# Tuning a nanobody against a Pseudonocardiaceae carrier domain

The target, from a carrier domain-containing protein of the Pseudonocardiaceae: MPRTDEIKEWVVRNFAPDVTAAELPDDYDLLASGLITSLSLVRLVTGLAAEFDVDIDAADLRPDYFRSVSTIAEFLGATPQPQA

The starting nanobody: DVQLVESGGGLVHPGGSLRLSCAASGRTFSKSDMGWFRQAPGKDREFVAAIDWSGDETYYADSVQGRFTISRDNDKNSVYLQMNSLKPEDTAVYYCAAIDFYYYSGEEYFQIYWGRGTQVTVSS

Modelled complex:
Amino acid sequence: MPRTDEIKEWVVRNFAPDVTAAELPDDYDLLASGLITSLSLVRLVTGLAAEFDVDIDAADLRPDYFRSVSTIAEFLGATPQPQA
Amino acid sequence: DVQLVESGGGLVHPGGSLRLSCAASGRTFSKSDMGWFRQAPGKDREFVAAIDWSGDETYYADSVQGRFTISRDNDKNSVYLQMNSLKPEDTAVYYCAAIDFYYYSGEEYFQIYWGRGTQVTVSS
Repeated sequence: MPRTDEIKEWVVRNFAPDVTAAELPDDYDLLASGLITSLSLVRLVTGLAAEFDVDIDAADLRPDYFRSVSTIAEFLGATPQPQA
Repeated sequence: DVQLVESGGGLVHPGGSLRLSCAASGRTFSKSDMGWFRQAPGKDREFVAAIDWSGDETYYADSVQGRFTISRDNDKNSVYLQMNSLKPEDTAVYYCAAIDFYYYSGEEYFQIYWGRGTQVTVSS
């Protein structure tokens, strides 16, 4: 179960290297701000799946799931892990 | 019914070139952003390059910037990756990806489509 601070640090490192995790509110809108665009959304989703070991093929994907660190945390906690 | 099929992989010497193609069937992706990812043995799948639906915006991983060029031909429902100055570190299975947005019951969703991959091997 990933924590919001782990997710925030990962997002900042990979998508917003100009800021620190402390500067990014958990509810900051990543989509409306333009930090995550449709072009980068594939990279975000695949990176989250690999980093936090979740099966994105088992989930219906909505842009709203990736709107903020808080909603990403909810998505990761609700998404099944890959099965062997 | 929807498939992305990569082709153009192979074995080349360092410094060589390859051109990858990804053809879509079963639907048109002319309004979808598309990209290339790769996965080397024992490593996670990593981003290589992306192109928006219109072809106007491109983005590259730092490791391939200046060596790889992504392009698309919406009439052929295809995306391409020109790979120049290849290095052994570029050895991987290369996957084509597309993102598509749709509405269901008044809610917006998206789907990521993946190809089966094509092997690129750079070895002396």

The target site centers on a mostly hydrophobic helical stretch from S38 to A50, bordered by F15, P63 and the loop residues I56, D57, D60, L61 and R62. Both chains are numbered sequentially, without an antibody scheme, and all mutations are in the nanobody. Every structure and outcome here is a computer prediction, not a measurement.

1. The first design makes I112F in CDR3, where isoleucine rests on target V42 and V45. It scores far below the start, which remains the working design. Phenylalanine keeps both partners and adds T46, I56 and L61, so the contacts do not explain the drop.

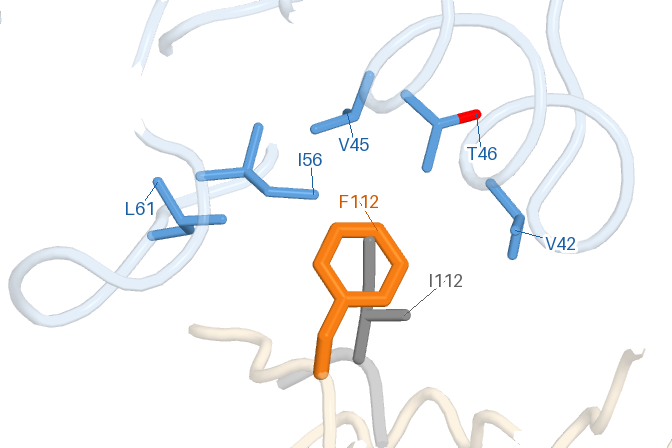
I112F beside target V42, V45, T46, I56 and L61, with the old side chain gray, the new one orange and the target blue. The close-ups each come from a single predicted structure, whose polar contacts are dashed; the description keeps to bonds found in a majority of the models.

2. Next come D33I in CDR1, and Y109K and F110M in CDR3. D33 hydrogen-bonds to target S38 and the L39 backbone, Y109 lies against D60 and R62, and F110 touches L41, V45, L61, R62, P63 and F66. The trio is predicted to improve binding and becomes the working design. I33 packs against target S38 and L39, K109 forms a salt bridge with D60, and M110 retains V45 and a backbone hydrogen bond to L61. Nanobody Y59 also gains a hydrogen bond to target R43. Better charge pairing may help, but no single mutation can be credited.

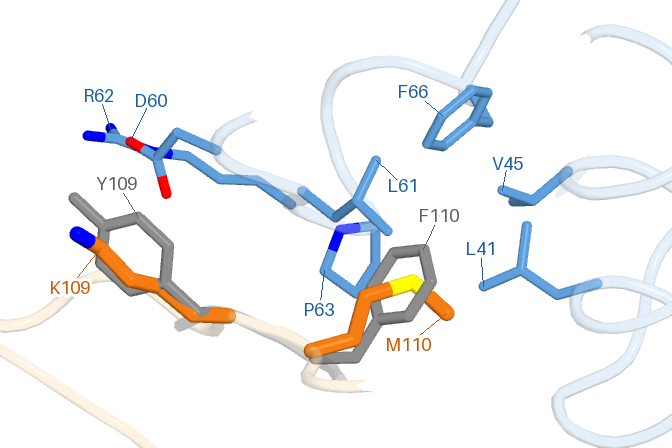
F110M and Y109K with target L41, V45, D60, L61, R62, P63 and F66.

3. I112F returns in this new background, where I112 touches only target L61. The design is superior by the score, and the mutation is kept. The ring spans target V42, V45, T46, I56 and L61, just as in design 1. Perhaps replacing bulky F110 with flexible methionine lets it fit comfortably, though D33I and Y109K also separate the two cases.

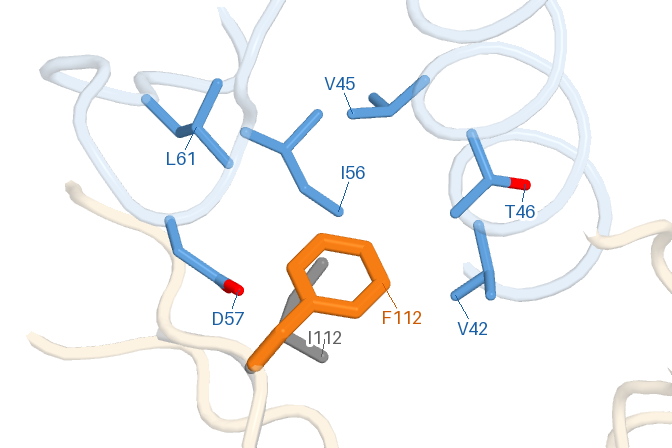
I112F among target V42, V45, T46, I56, D57 and L61.

4. E57G removes a CDR2 side chain that only grazes target L39. The score is about level, so the working design stands. Glycine is just as peripheral, suggesting that the glutamate contributes little.

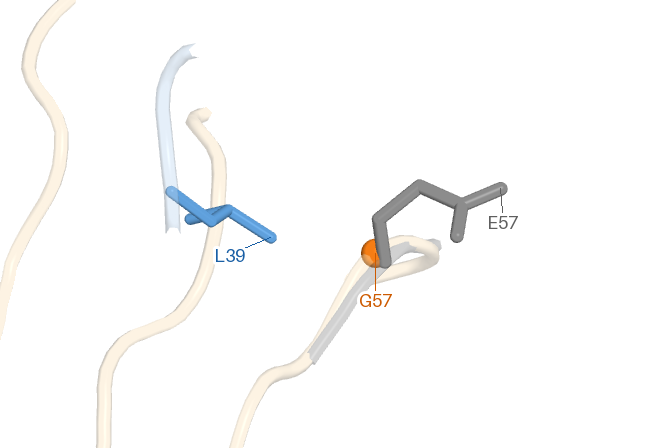
E57G near target L39.

5. This design combines I51V and D52T, both at the fringe of target L39, with F112L in the patch around V45 and I56. It is far inferior by the score and is dropped. T52 now contacts target L39, but L112 holds only I56. Lost hydrophobic coverage is a plausible cause, although the CDR2 mutations may contribute.

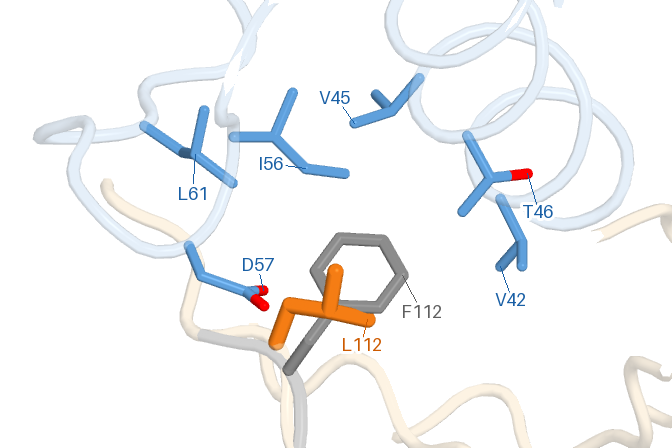
F112L with target V42, V45, T46, I56, D57 and L61.

6. F112S puts a small polar residue in place of the ring that covers that same patch. It is predicted to impair binding severely, and no reliable pose emerges. Serine presumably offers too little nonpolar surface here, and F112 stays.

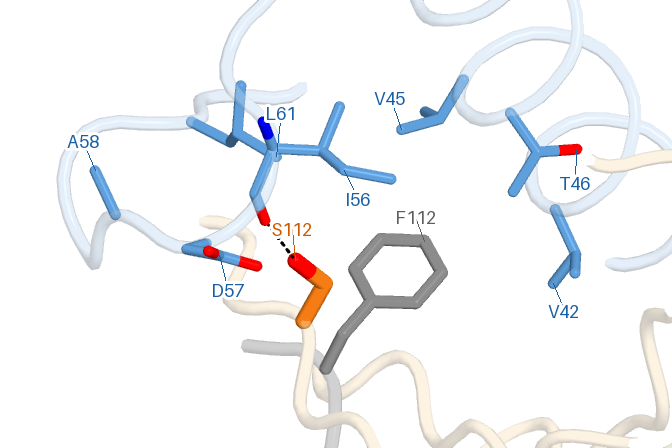
F112S with target V42, V45, T46, I56, D57, A58 and L61.

7. I99S changes a CDR3 residue whose side chain sits on target V42. The design scores far below the working design and is discarded. Its placement on the target is uncertain, which suggests that I99 supplies an important hydrophobic contact, supports the shape of CDR3, or both.

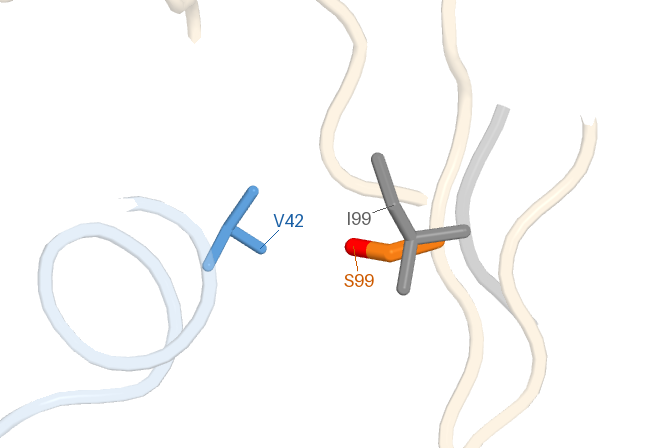
I99S beside target V42.

8. K109H, M110Q and F112E arrive together. K109 pairs with target D60, M110 now touches L41, V45, L61 and P63, and F112 lies alongside. Predicted binding is sharply impaired, with no dependable pose, and none is kept. Polar groups probably suit this greasy surface poorly, and histidine is a weaker partner for aspartate, but these effects cannot be separated.

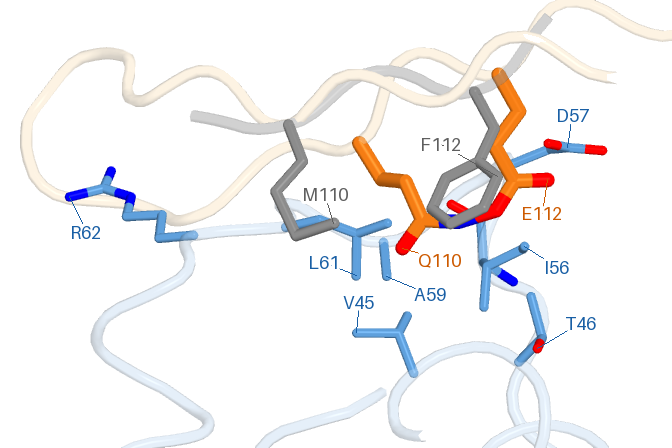
F112E and M110Q, laid onto the earlier design's pose, with target V45, T46, I56, D57, A59, L61 and R62.

9. The mutations here are Y59F, I99P and E108R. In CDR2, Y59 lies across target L39, S40 and R43, hydrogen-bonding to the last, while I99 meets V42 and E108 meets P63. By the score the design is far inferior, and it is set aside without a trustworthy pose. The missing hydroxyl, a proline distorting CDR3, or a positive charge near target R62 could each be responsible.

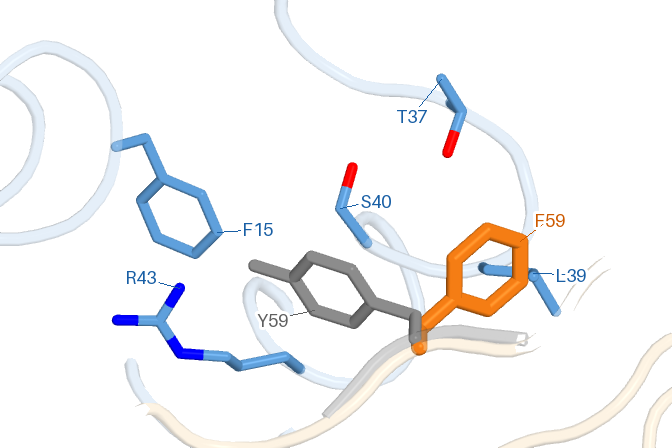
Y59F, laid onto the earlier design's pose, with target F15, T37, L39, S40 and R43.

10. W53P alters a CDR2 residue with no consistent target contact, and E107I replaces a CDR3 glutamate salt-bridged to target R62. The pair scores above the working design and takes its place. I107 packs against target R62, which K109 no longer leans on. Arginine's hydrocarbon stem may make a good partner for isoleucine, or proline may steady CDR2. Either way, this salt bridge appears dispensable.

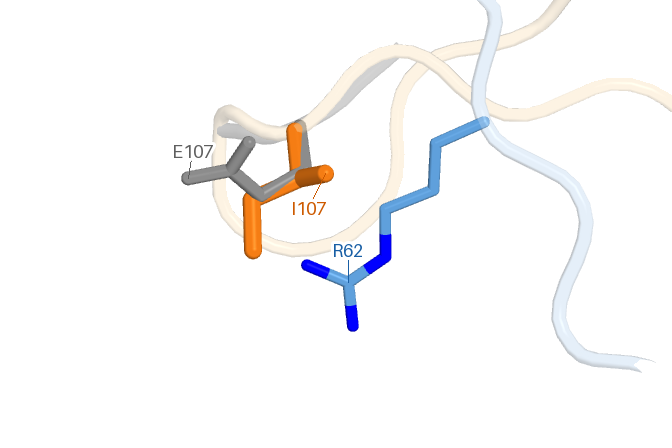
E107I beside target R62.

11. K31N changes a CDR1 residue that makes no lasting contact with the target. Predicted binding is essentially unchanged, and K31 stays. Asparagine also remains clear of the interface, which likely explains the tie.

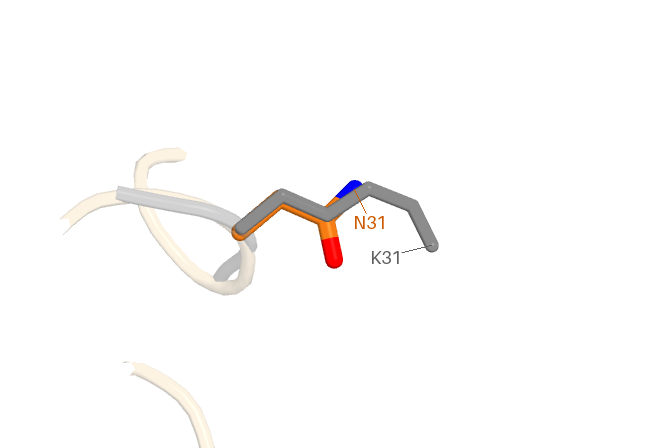
K31N, with no target residue close enough to be drawn.

12. D52Y and T58L, at positions that skim target L39, are joined by I99V over target V42. The result is inferior by the score and is not carried forward. Y52 reaches target S38 and L39, and V99 keeps V42, but nanobody F47, Y59 and F112 lose their respective contacts with V42, S40 and I56. The nanobody may shift slightly, trading established contacts for new ones.

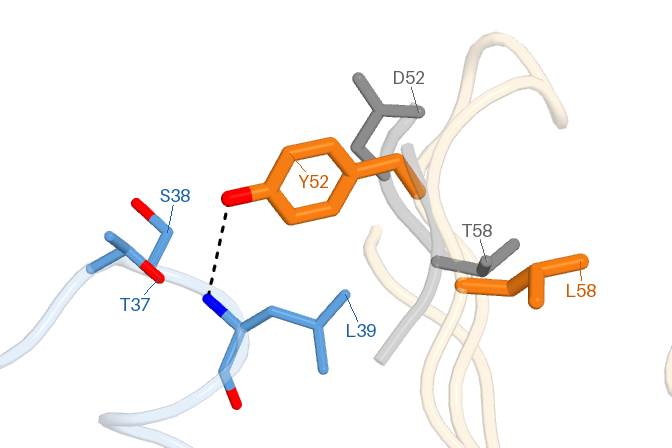
D52Y and T58L near target T37, S38 and L39.

13. Now come I33L, Y59G and I107F. I33 covers target S38, L39 and V42, Y59 spans L39, S40 and R43, and I107 touches R62. The set is predicted to impair binding, so the working design holds. F107 keeps its partner, but L33 loses target V42 and G59 only brushes L39. Removing the tyrosine is a likely cost, though it is not isolated here.

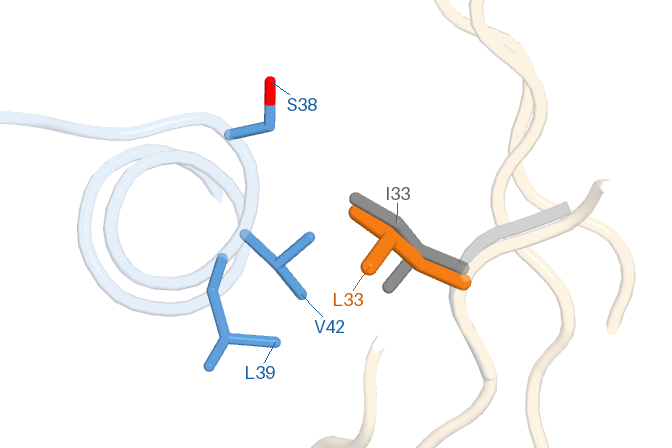
I33L with target S38, L39 and V42.

14. E57Y and T58M, both on the edge of target L39, accompany F112L, where the ring currently touches V45, T46, I56 and L61. This design scores below the working design and is dropped. The CDR2 residues remain marginal, L112 hardly reaches the target, and nanobody W114 loses target I56. As in design 5, leucine seems too small for the patch in this background.

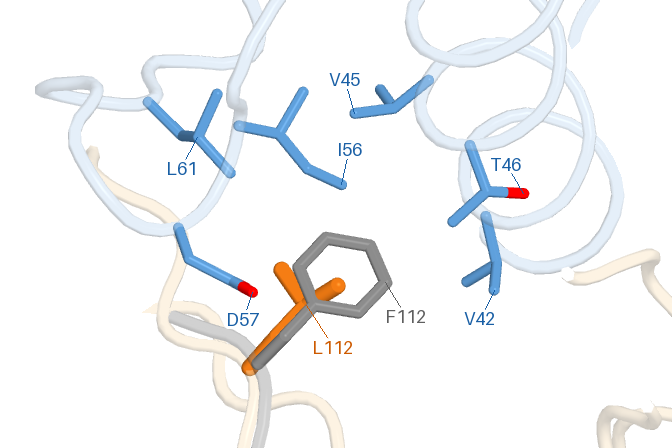
F112L with target V42, V45, T46, I56, D57 and L61.

15. Y59H, I107P and F112H change the residues facing target R43, R62 and the V45 patch, respectively. The score falls far below that of the working design, which is retained. H59 preserves tyrosine's contacts, hydrogen bond included, and P107 still meets target R62. However, H112 only grazes target L61, and K109 loses its salt bridge to D60, so the trouble probably lies in CDR3.

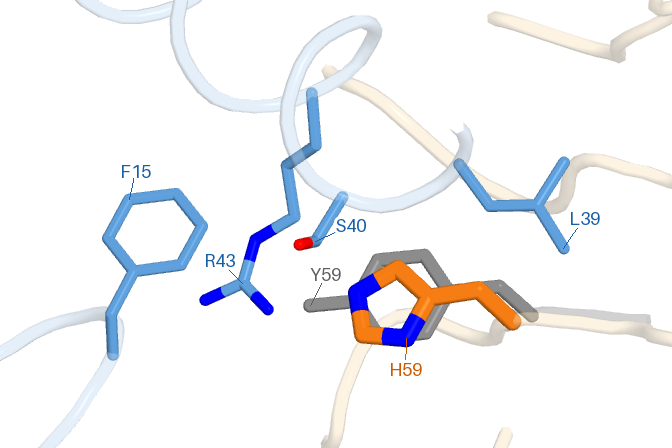
Y59H with target F15, L39, S40 and R43.

16. Y59T alone replaces the tyrosine spanning target L39, S40 and R43. It is predicted to impair binding and is not adopted. Threonine touches only L39, and framework F37 and F47 both lose target V42. A hydroxyl on so short a side chain apparently cannot stand in for tyrosine's reach.

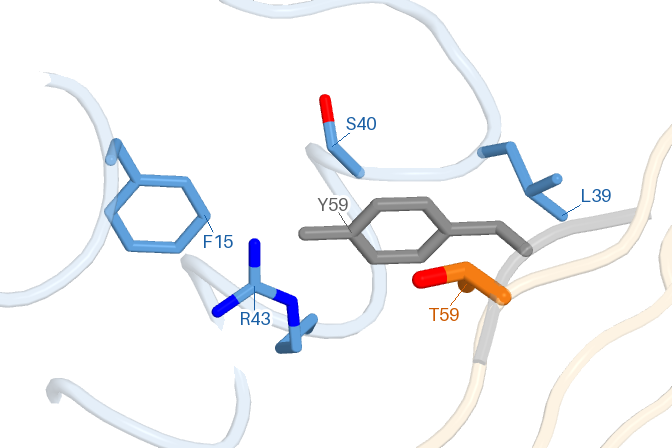
Y59T with target F15, L39, S40 and R43.

17. Y59F is paired with K109D, changing the residues that hydrogen-bond to target R43 and form a salt bridge with target D60. The design is far inferior by the score, and neither mutation is kept. F59 merely packs against R43, D109 has little target contact, and the pose shifts, bringing nanobody R45 into a salt bridge with target D57. Repulsion between D109 and target D60 may compound the lost hydrogen bond.

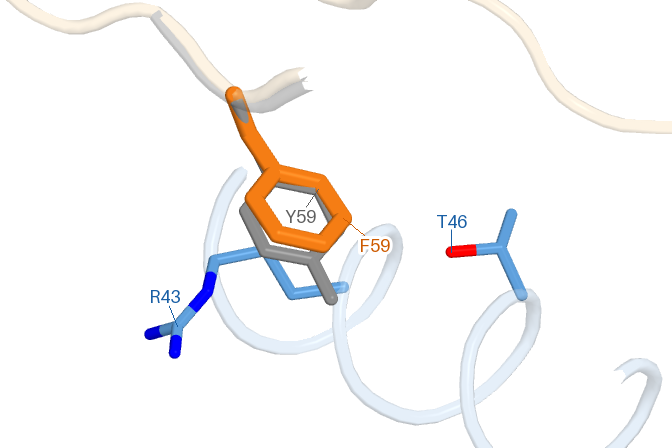
Y59F with target R43 and T46, the old binder laid onto the new pose.

The best overall is design 10, which carries D33I, W53P, E107I, Y109K, F110M and I112F. It scores far above the start, and its interface is predicted with confidence.

Its sequence: DVQLVESGGGLVHPGGSLRLSCAASGRTFSKSIMGWFRQAPGKDREFVAAIDPSGDETYYADSVQGRFTISRDNDKNSVYLQMNSLKPEDTAVYYCAAIDFYYYSGIEKMQFYWGRGTQVTVSS

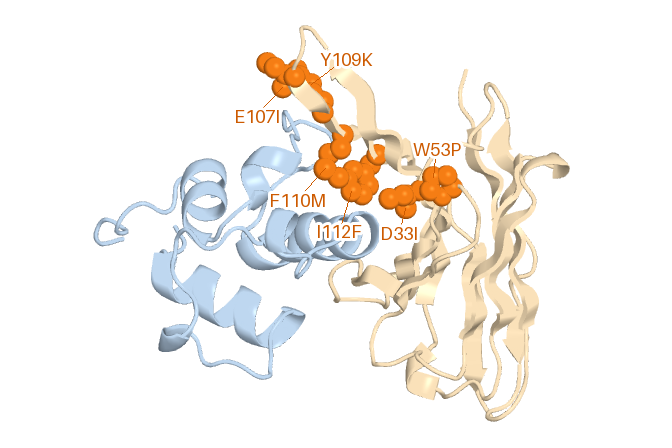
The final complex, with the target pale blue, the nanobody pale orange and side chains that differ from the start as orange spheres.

For this target, the predictions favor broad hydrophobic coverage with a few polar links at the rim. Nanobody I33, F37, F47 and I99 converge on target V42, while F101, M110, F112 and W114 cover the surface running from L41 and P63 to V45, T46, I56 and L61. Single mutations give the clearest support to a hydrophobic residue at 99, a long hydrogen-bonding side chain such as tyrosine at 59, and phenylalanine at 112, though the last is favored only after the mutations of design 2. Lysine at 109 opposite target D60 and isoleucine at 107 against R62 also belong to the best design, but neither is tested alone.

The predictions disfavor small or polar residues at 99 and 112, short ones at 59 and, less certainly, a negative charge at 109 or phenylalanines at both 110 and 112. Nanobody positions 31 and 57 appear to matter little.